Designing a minibinder against a STAS/SEC14 domain-containing protein

The target is a STAS/SEC14 domain-containing protein from Ramlibacter.

Target sequence: MRFDVSIAHEAPCTRVVVIGEPTLGRLLSLVQVLEVDCGSWPRDTLLLDLRGLRVPLSPEALSRLAAAAARLLRCVRRIALLAGEADQPGVAQVRFFGEADAALKWLAGSP

Starting binder sequence: NERLERLINIVYAIIALAPNGNPEEALERLKRYIRKRMKEAGEEDKEEAEEEIELLEEIFEELLEEALEEQQ

In silico complex, binder last:
Amino acid sequence: MRFDVSIAHEAPCTRVVVIGEPTLGRLLSLVQVLEVDCGSWPRDTLLLDLRGLRVPLSPEALSRLAAAAARLLRCVRRIALLAGEADQPGVAQVRFFGEADAALKWLAGSP
Amino acid sequence: NERLERLINIVYAIIALAPNGNPEEALERLKRYIRKRMKEAGEEDKEEAEEEIELLEEIFEELLEEALEEQQ
């Protein structure tokens, strides 16, 4: 299945938006591709926006994606996974959010 | 053929990011990264890394042509 990804280095974070119907395997591969460059990004936090997925990931798939992101994107201080129905605990530097405002506040370091 | 599926998925990810940059440069950065990782992990798998890079190049050529034709 085809999917599109955009990346923008904005304040306060790098924003990666995924749209379409990627498989979990392709999302895991996207994380590997992001790892190649993340040490050179001008921002040290990441917002991975998954709200554009046509079929939401299961909680198990989200957990696997979060674990991969935590393991591979070690150069990134905080990673927010933005998915509209995610309500589960994060892992390491990765946390789940249902709303963009909450994710952006956390990435900016605001209490 | 798990190896081939993984490499195909990596190429799809590179191409999906193409609107934000140059996919050929992204592939070159990935090849350097693969070589660096193999050097850091040990020297025994240099031949395996070069085989993987060759497969990535072949897959990239085929899938990039297909993607460019679809953008017309």

All structures and binding effects described here are predicted by computation, not measured.

1. What does Ile10Thr do in the binder's first helix, where Ile10 rests against the target's Ser29? It gives a better predicted binder, which becomes the reference, the design that later steps build on and are compared with. Thr10 only grazes the target's Ser29, Gln32 and Val33, but the binder's Ala13 now reaches Ser29, and its Leu17 reaches Val33 and Leu34. The binder's Asn20 lets go of the target's Ser6 and Ile7, losing a hydrogen bond. The smaller side chain may let the helix settle closer to the target's hydrophobic residues.

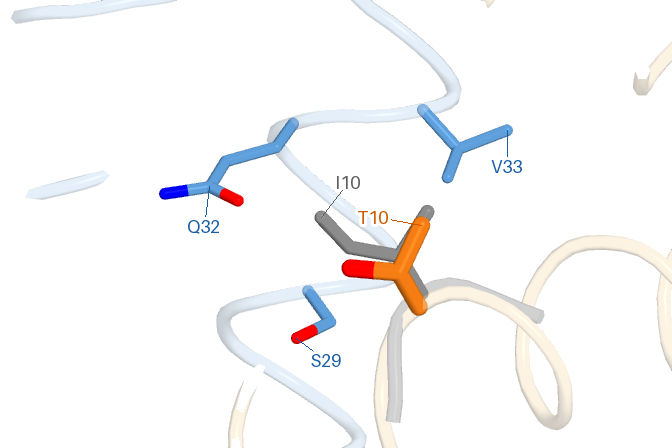
Ile10Thr beside the target's Ser29, Gln32 and Val33, with the old side chain in gray, the new one in orange and target residues in blue. Only one of the repeated predictions is pictured each time, with dashes for its possible hydrogen bonds; the text goes by what most predictions agree on, which may be fewer bonds.

2. How does Tyr33Trp/Glu70Lys fare, given that Tyr33, in the second helix, lies against the target's Val33 and Val36, and Glu70, in the third, forms a salt bridge with its Arg2? The result is a much poorer predicted binder. Trp33 keeps both valines, but Lys70 finds no lasting partner, and the binder's Ala16 loses its contact with the target's Phe3 and its backbone hydrogen bond to Val5. The charge reversal, the larger ring or both could be responsible.

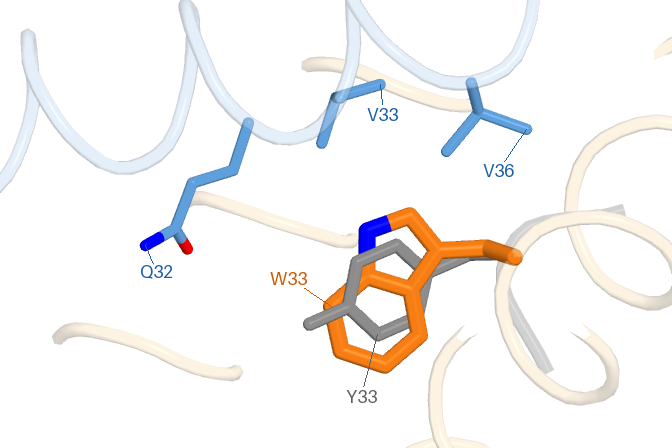
Tyr33Trp with the target's Gln32, Val33 and Val36.

3. The binder's Ala13 sits on the target's Ser29 and Leu30, and its Leu17 lies among Val5, Leu30, Val33 and Leu34, so what follows from Ala13Ser/Leu17Gln? This is a far poorer predicted binder, with no reliable placement on the target. Both substitutions bring polar groups to a largely hydrophobic patch, where they would probably shed water without gaining hydrogen bonds in return. Their separate effects are unknown.

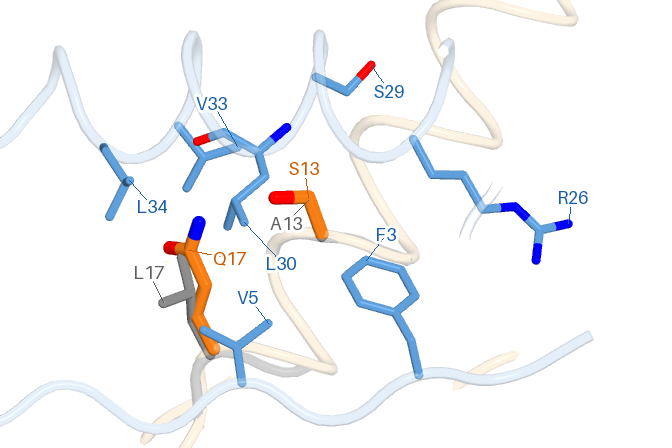
Ala13Ser/Leu17Gln overlaid on the reference's pose, with the target's Phe3, Val5, Arg26, Ser29, Leu30, Val33 and Leu34.

4. What about Glu24Lys/Tyr33Phe in the second helix, where Glu24 has no regular contact with the target and Tyr33 lies on its Val33 and Val36? The pair makes a better predicted binder and is carried forward. Lys24 also stays clear of the target, while Phe33 meets the same valines. A ring without a hydroxyl may suit that nonpolar surface, though this step cannot separate the two substitutions.

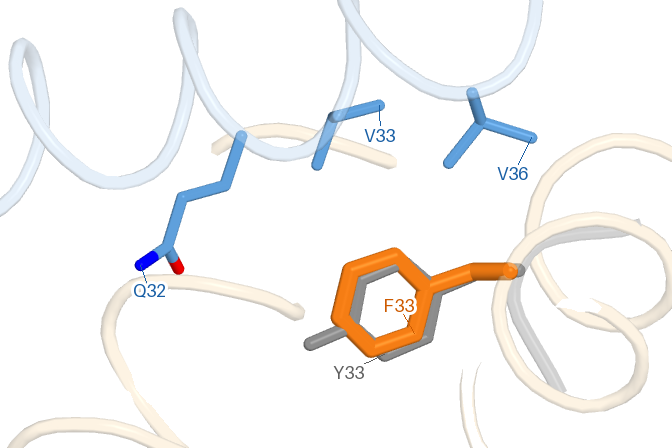
Tyr33Phe with the target's Gln32, Val33 and Val36.

5. Where does Gly21Ala/Glu25Ile/Arg29Tyr lead, when Gly21, in a loop, and Glu25, in the second helix, are off the interface and Arg29 forms a salt bridge with the target's Asp37? It leads to a better predicted binder, the new reference. Ala21 and Ile25 make no stable contact, and Tyr29 merely brushes the target's Ile7, Val33 and Asp37. These contacts do not explain the gain. The substitutions might steady the binder's own fold, but none can be credited alone.

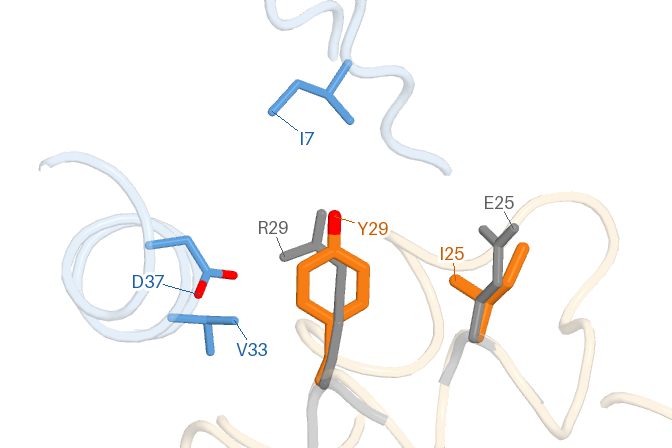
Arg29Tyr and Glu25Ile with the target's Ile7, Val33 and Asp37.

6. What comes of Tyr12Ala/Glu62Ile/Gln71Leu, with Tyr12 leaning from the first helix onto the target's Arg2 and Arg26, and the other two, in the third helix, making no lasting contact? The variant is about as good a predicted binder as the reference, which stays. Ala12 retains Arg26, Ile62 remains off the target, and Leu71 skims Arg2. The tyrosine ring seems dispensable, unless the other substitutions offset its loss.

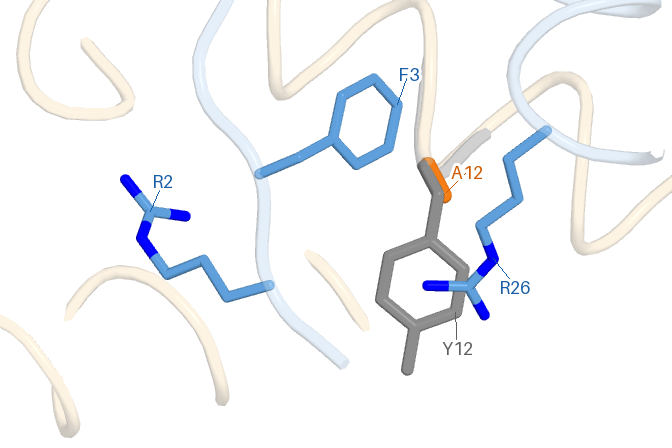
Tyr12Ala with the target's Arg2, Phe3 and Arg26.

7. The binder's Asn9 lies against the target's Gly25 and Arg26 and hydrogen-bonds to the latter, while its Thr10 and Tyr29 touch only lightly; what does Asn9Asp/Thr10Ile/Tyr29His do? A much poorer predicted binder emerges. Asp9 forms a salt bridge with the target's Arg26 but leaves Gly25, Ile10 grazes the same residues as Thr10, and His29 keeps only a faint contact with Asp37. Restoring isoleucine plausibly undoes the gain of step 1, although the other two may contribute. A new salt bridge does not guarantee a better prediction.

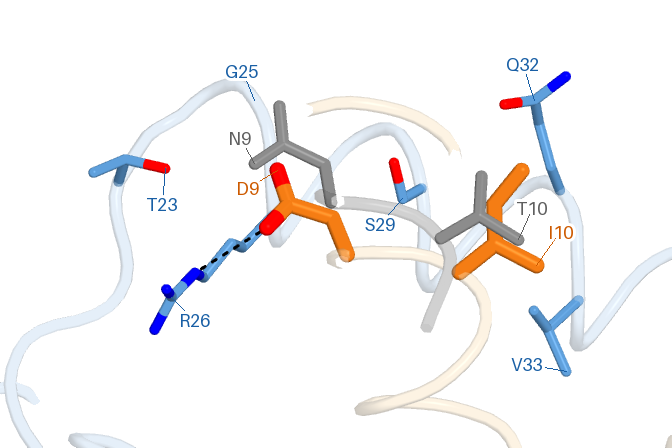
Asn9Asp and Thr10Ile with the target's Thr23, Gly25, Arg26, Ser29, Gln32 and Val33.

8. How does the first helix take Glu2Arg/Glu5Gln/Tyr12Ala, where neither glutamate holds on to the target and Tyr12 touches its Arg2 and Arg26? The design is a far poorer predicted binder, and its position on the target becomes uncertain. Since Tyr12Ala is tolerated in step 6, suspicion falls on the other two. Acidic residues near the start of a helix tend to stabilize it, and they may also complement the target's arginines from a distance.

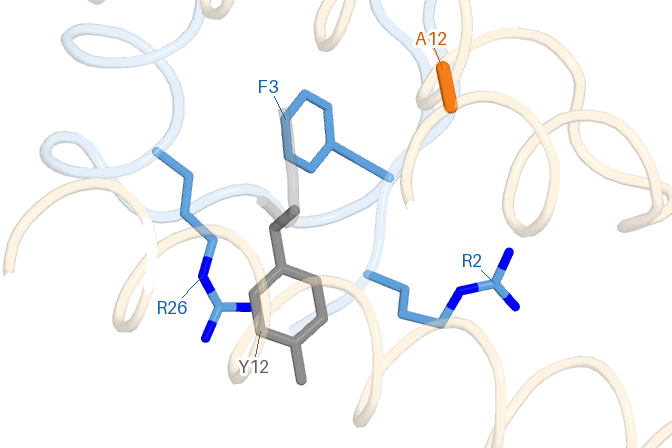
Tyr12Ala superimposed on the reference's pose, with the target's Arg2, Phe3 and Arg26.

9. And Tyr12Ala/Leu63Glu, which replaces that same ring on the target's Arg2 and Arg26 along with a third-helix leucine outside the interface? This one is neither a better nor a poorer predicted binder, and it is not kept. Ala12 touches Arg26, and Glu63 does not engage the target. The result supports the idea that the ring adds little.

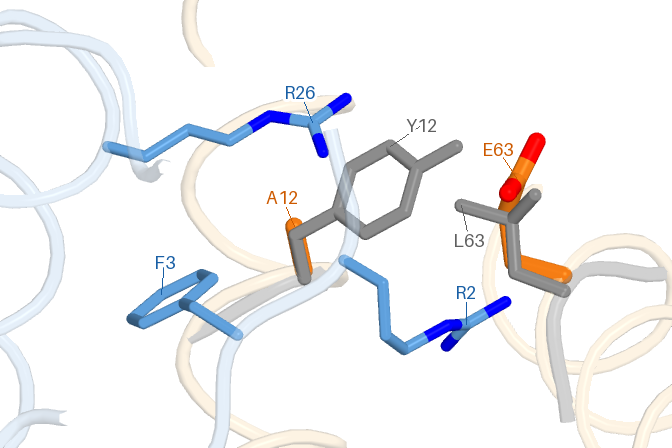
Tyr12Ala/Leu63Glu with the target's Arg2, Phe3 and Arg26.

10. What is the effect of Arg37Met, at a second-helix position with no persistent target contact? It yields a comparable predicted binder, so the reference stands. Met37 makes no contact either, and the charge at this position appears unimportant.

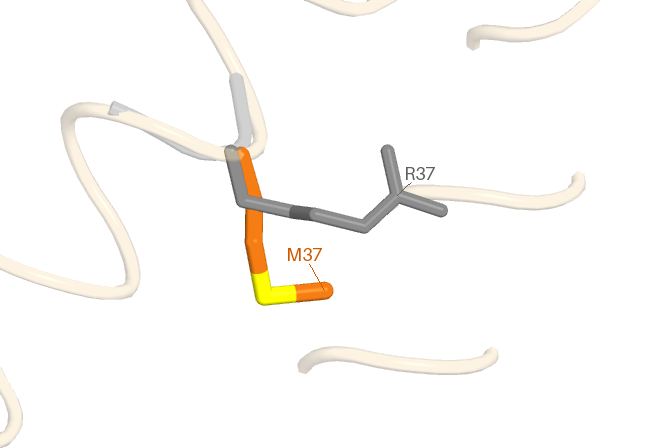
Arg37Met, with no target residue near enough to draw.

11. What happens with Tyr12Val/Arg32His/Phe33Lys, when Tyr12 meets the target's Arg2 and Arg26, Arg32 forms a salt bridge with its Asp37, and Phe33 covers its Gln32 and Val33? The variant is a much poorer predicted binder, for which no dependable pose is found. Mostly neutral histidine is a weak substitute in a salt bridge, and lysine would put a charge where a ring lay on nonpolar surface. These seem likelier causes than Val12, given that alanine is tolerated there, but none is tested alone.

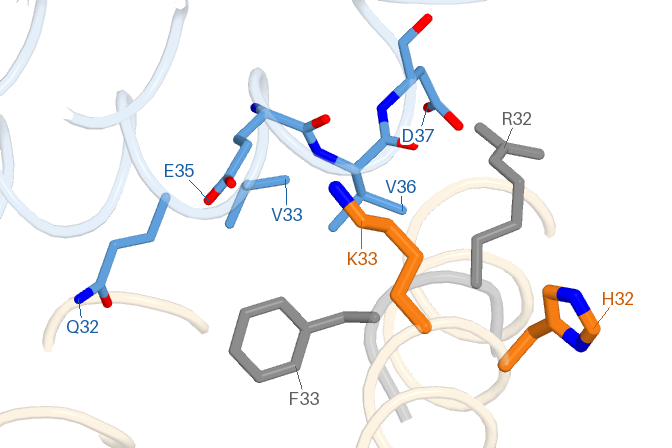
Arg32His and Phe33Lys laid over the reference's pose, with the target's Gln32, Val33, Glu35, Val36 and Asp37.

12. What does Glu70Val do by itself, at the residue that forms a salt bridge with the target's Arg2? It makes a poorer predicted binder. Val70 hardly reaches Arg2 and cannot pair with its charge. The lost attraction is a likely cause, and valine's low helix propensity may add to it.

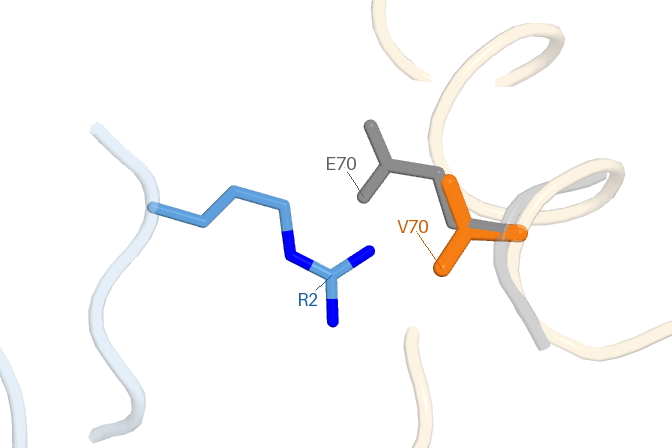
Glu70Val with the target's Arg2.

13. How does Tyr12Ala/Glu40Asp compare, where Tyr12 rests on the target's Arg2 and Arg26, and Glu40, in the second helix, sits near the like-charged Glu35 of the target? It is an equivalent predicted binder and is set aside. Ala12 keeps Arg26, and the shorter Asp40 stays away from the target. The binder's Glu70 also loses its salt bridge to Arg2 with no net penalty, so its value may lie in general charge or helix stability as much as in that pairing.

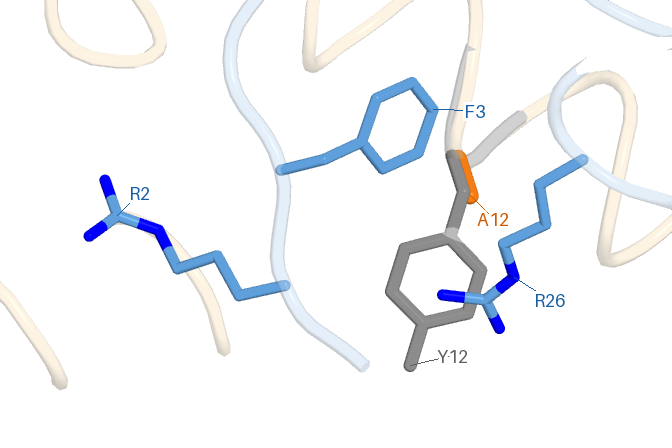
Tyr12Ala with the target's Arg2, Phe3 and Arg26.

14. Neither Lys24 in the binder's second helix nor Glu52 in its third has a stable target contact, so what does Lys24Glu/Glu52Asp bring? It brings a predicted binder on a par with the reference, which is retained. Neither new residue engages the target. Because position 24 reverts without apparent cost, Tyr33Phe is the likelier source of the gain in step 4.

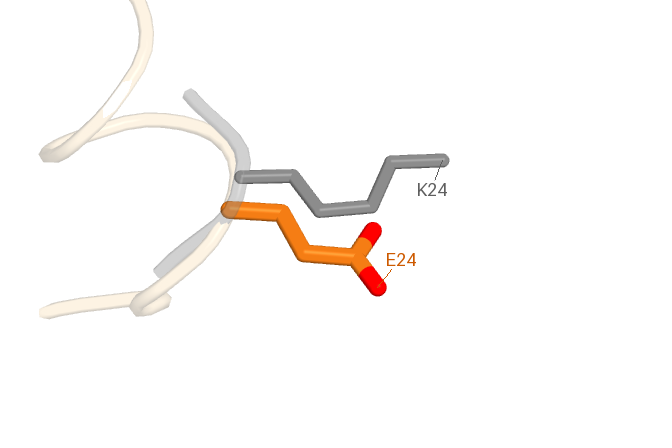
Lys24Glu, with no target residue within drawing distance.

15. What does Glu40Asp do alone, shortening the acidic side chain near the target's Glu35? The design remains much the same as a predicted binder, and the reference is unchanged. Asp40 has no lasting contact, so the like charges part without evident benefit. Any repulsion is probably weak to begin with.

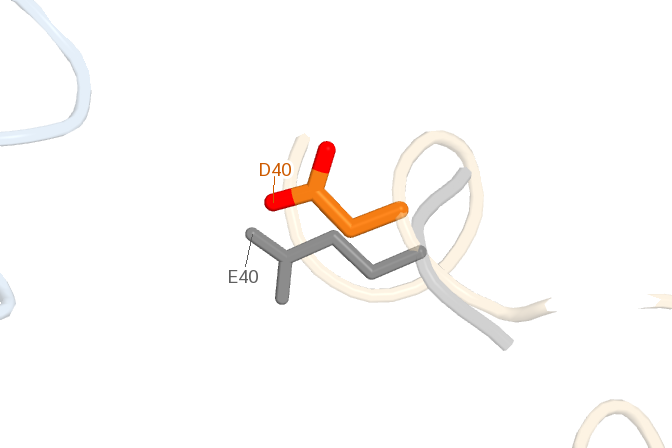
Glu40Asp, with no target residue close enough to show.

16. How does Leu17Tyr/Glu70Arg turn out, with Leu17 nestled among the target's Val5, Leu30 and Val33 and Glu70 paired with its Arg2? It is a far poorer predicted binder. Tyr17 leaves Val5 and Leu30, keeps Val33, reaches Ile7 and Leu34, and hydrogen-bonds to Asp37, while Arg70 presses a positive charge against Arg2. The binder's Ile14 loses the target's Val33, and its Ala16 loses the backbone hydrogen bond to Val5. The ring may be too bulky for the helix to stay seated, and repulsion could compound this.

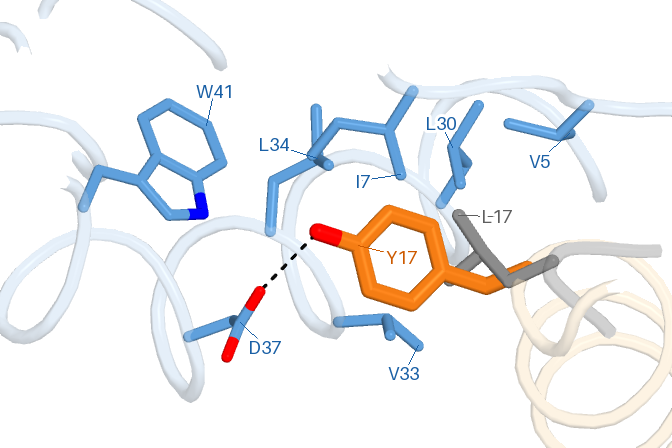
Leu17Tyr with the target's Val5, Ile7, Leu30, Val33, Leu34, Asp37 and Trp41.

The best design is the reference from step 5, carrying Ile10Thr/Gly21Ala/Glu24Lys/Glu25Ile/Arg29Tyr/Tyr33Phe. It is a far better predicted binder than the starting design, and its interface is modelled with confidence.

Final binder sequence: NERLERLINTVYAIIALAPNANPKIALEYLKRFIRKRMKEAGEEDKEEAEEEIELLEEIFEELLEEALEEQQ

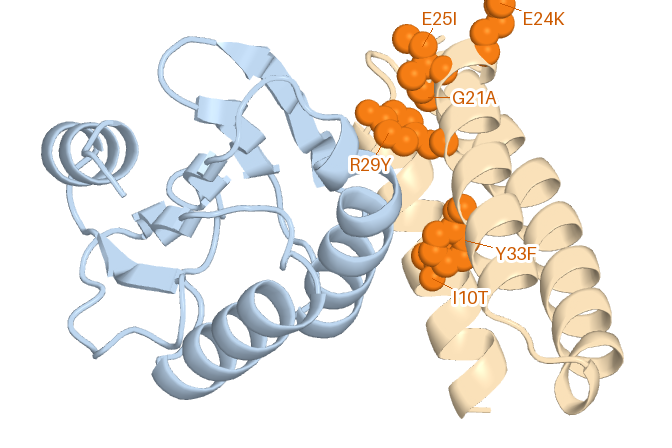
The whole final complex, with the target in pale blue, the binder in pale orange and side chains that differ from the start as orange spheres.

The predictions favor a first helix that presents compact nonpolar residues, Ala13, Ile14, Ala16 and Leu17, to the target's Phe3, Val5, Leu30 and Val33, with Ala16 bonded backbone to backbone with Val5. They prefer threonine to isoleucine at binder position 10, and apparently phenylalanine at 33, over the target's Gln32 and Val33. Around this core, the best design pairs Asn9 with the target's Arg26, Arg32 with Asp37, Lys36 with Glu35 and Glu70 with Arg2; of these, only position 70 is changed alone, and glutamate beats valine there. Binder positions 24, 37 and 40 accept the changes tried, and 12 generally accepts alanine. The predictions argue against polar residues at 13 and 17, a bulky ring at 17, tryptophan or lysine at 33, positive charge at 70, and loss of the glutamates at 2 and 5, though each of these warnings rests on substitutions made in combination.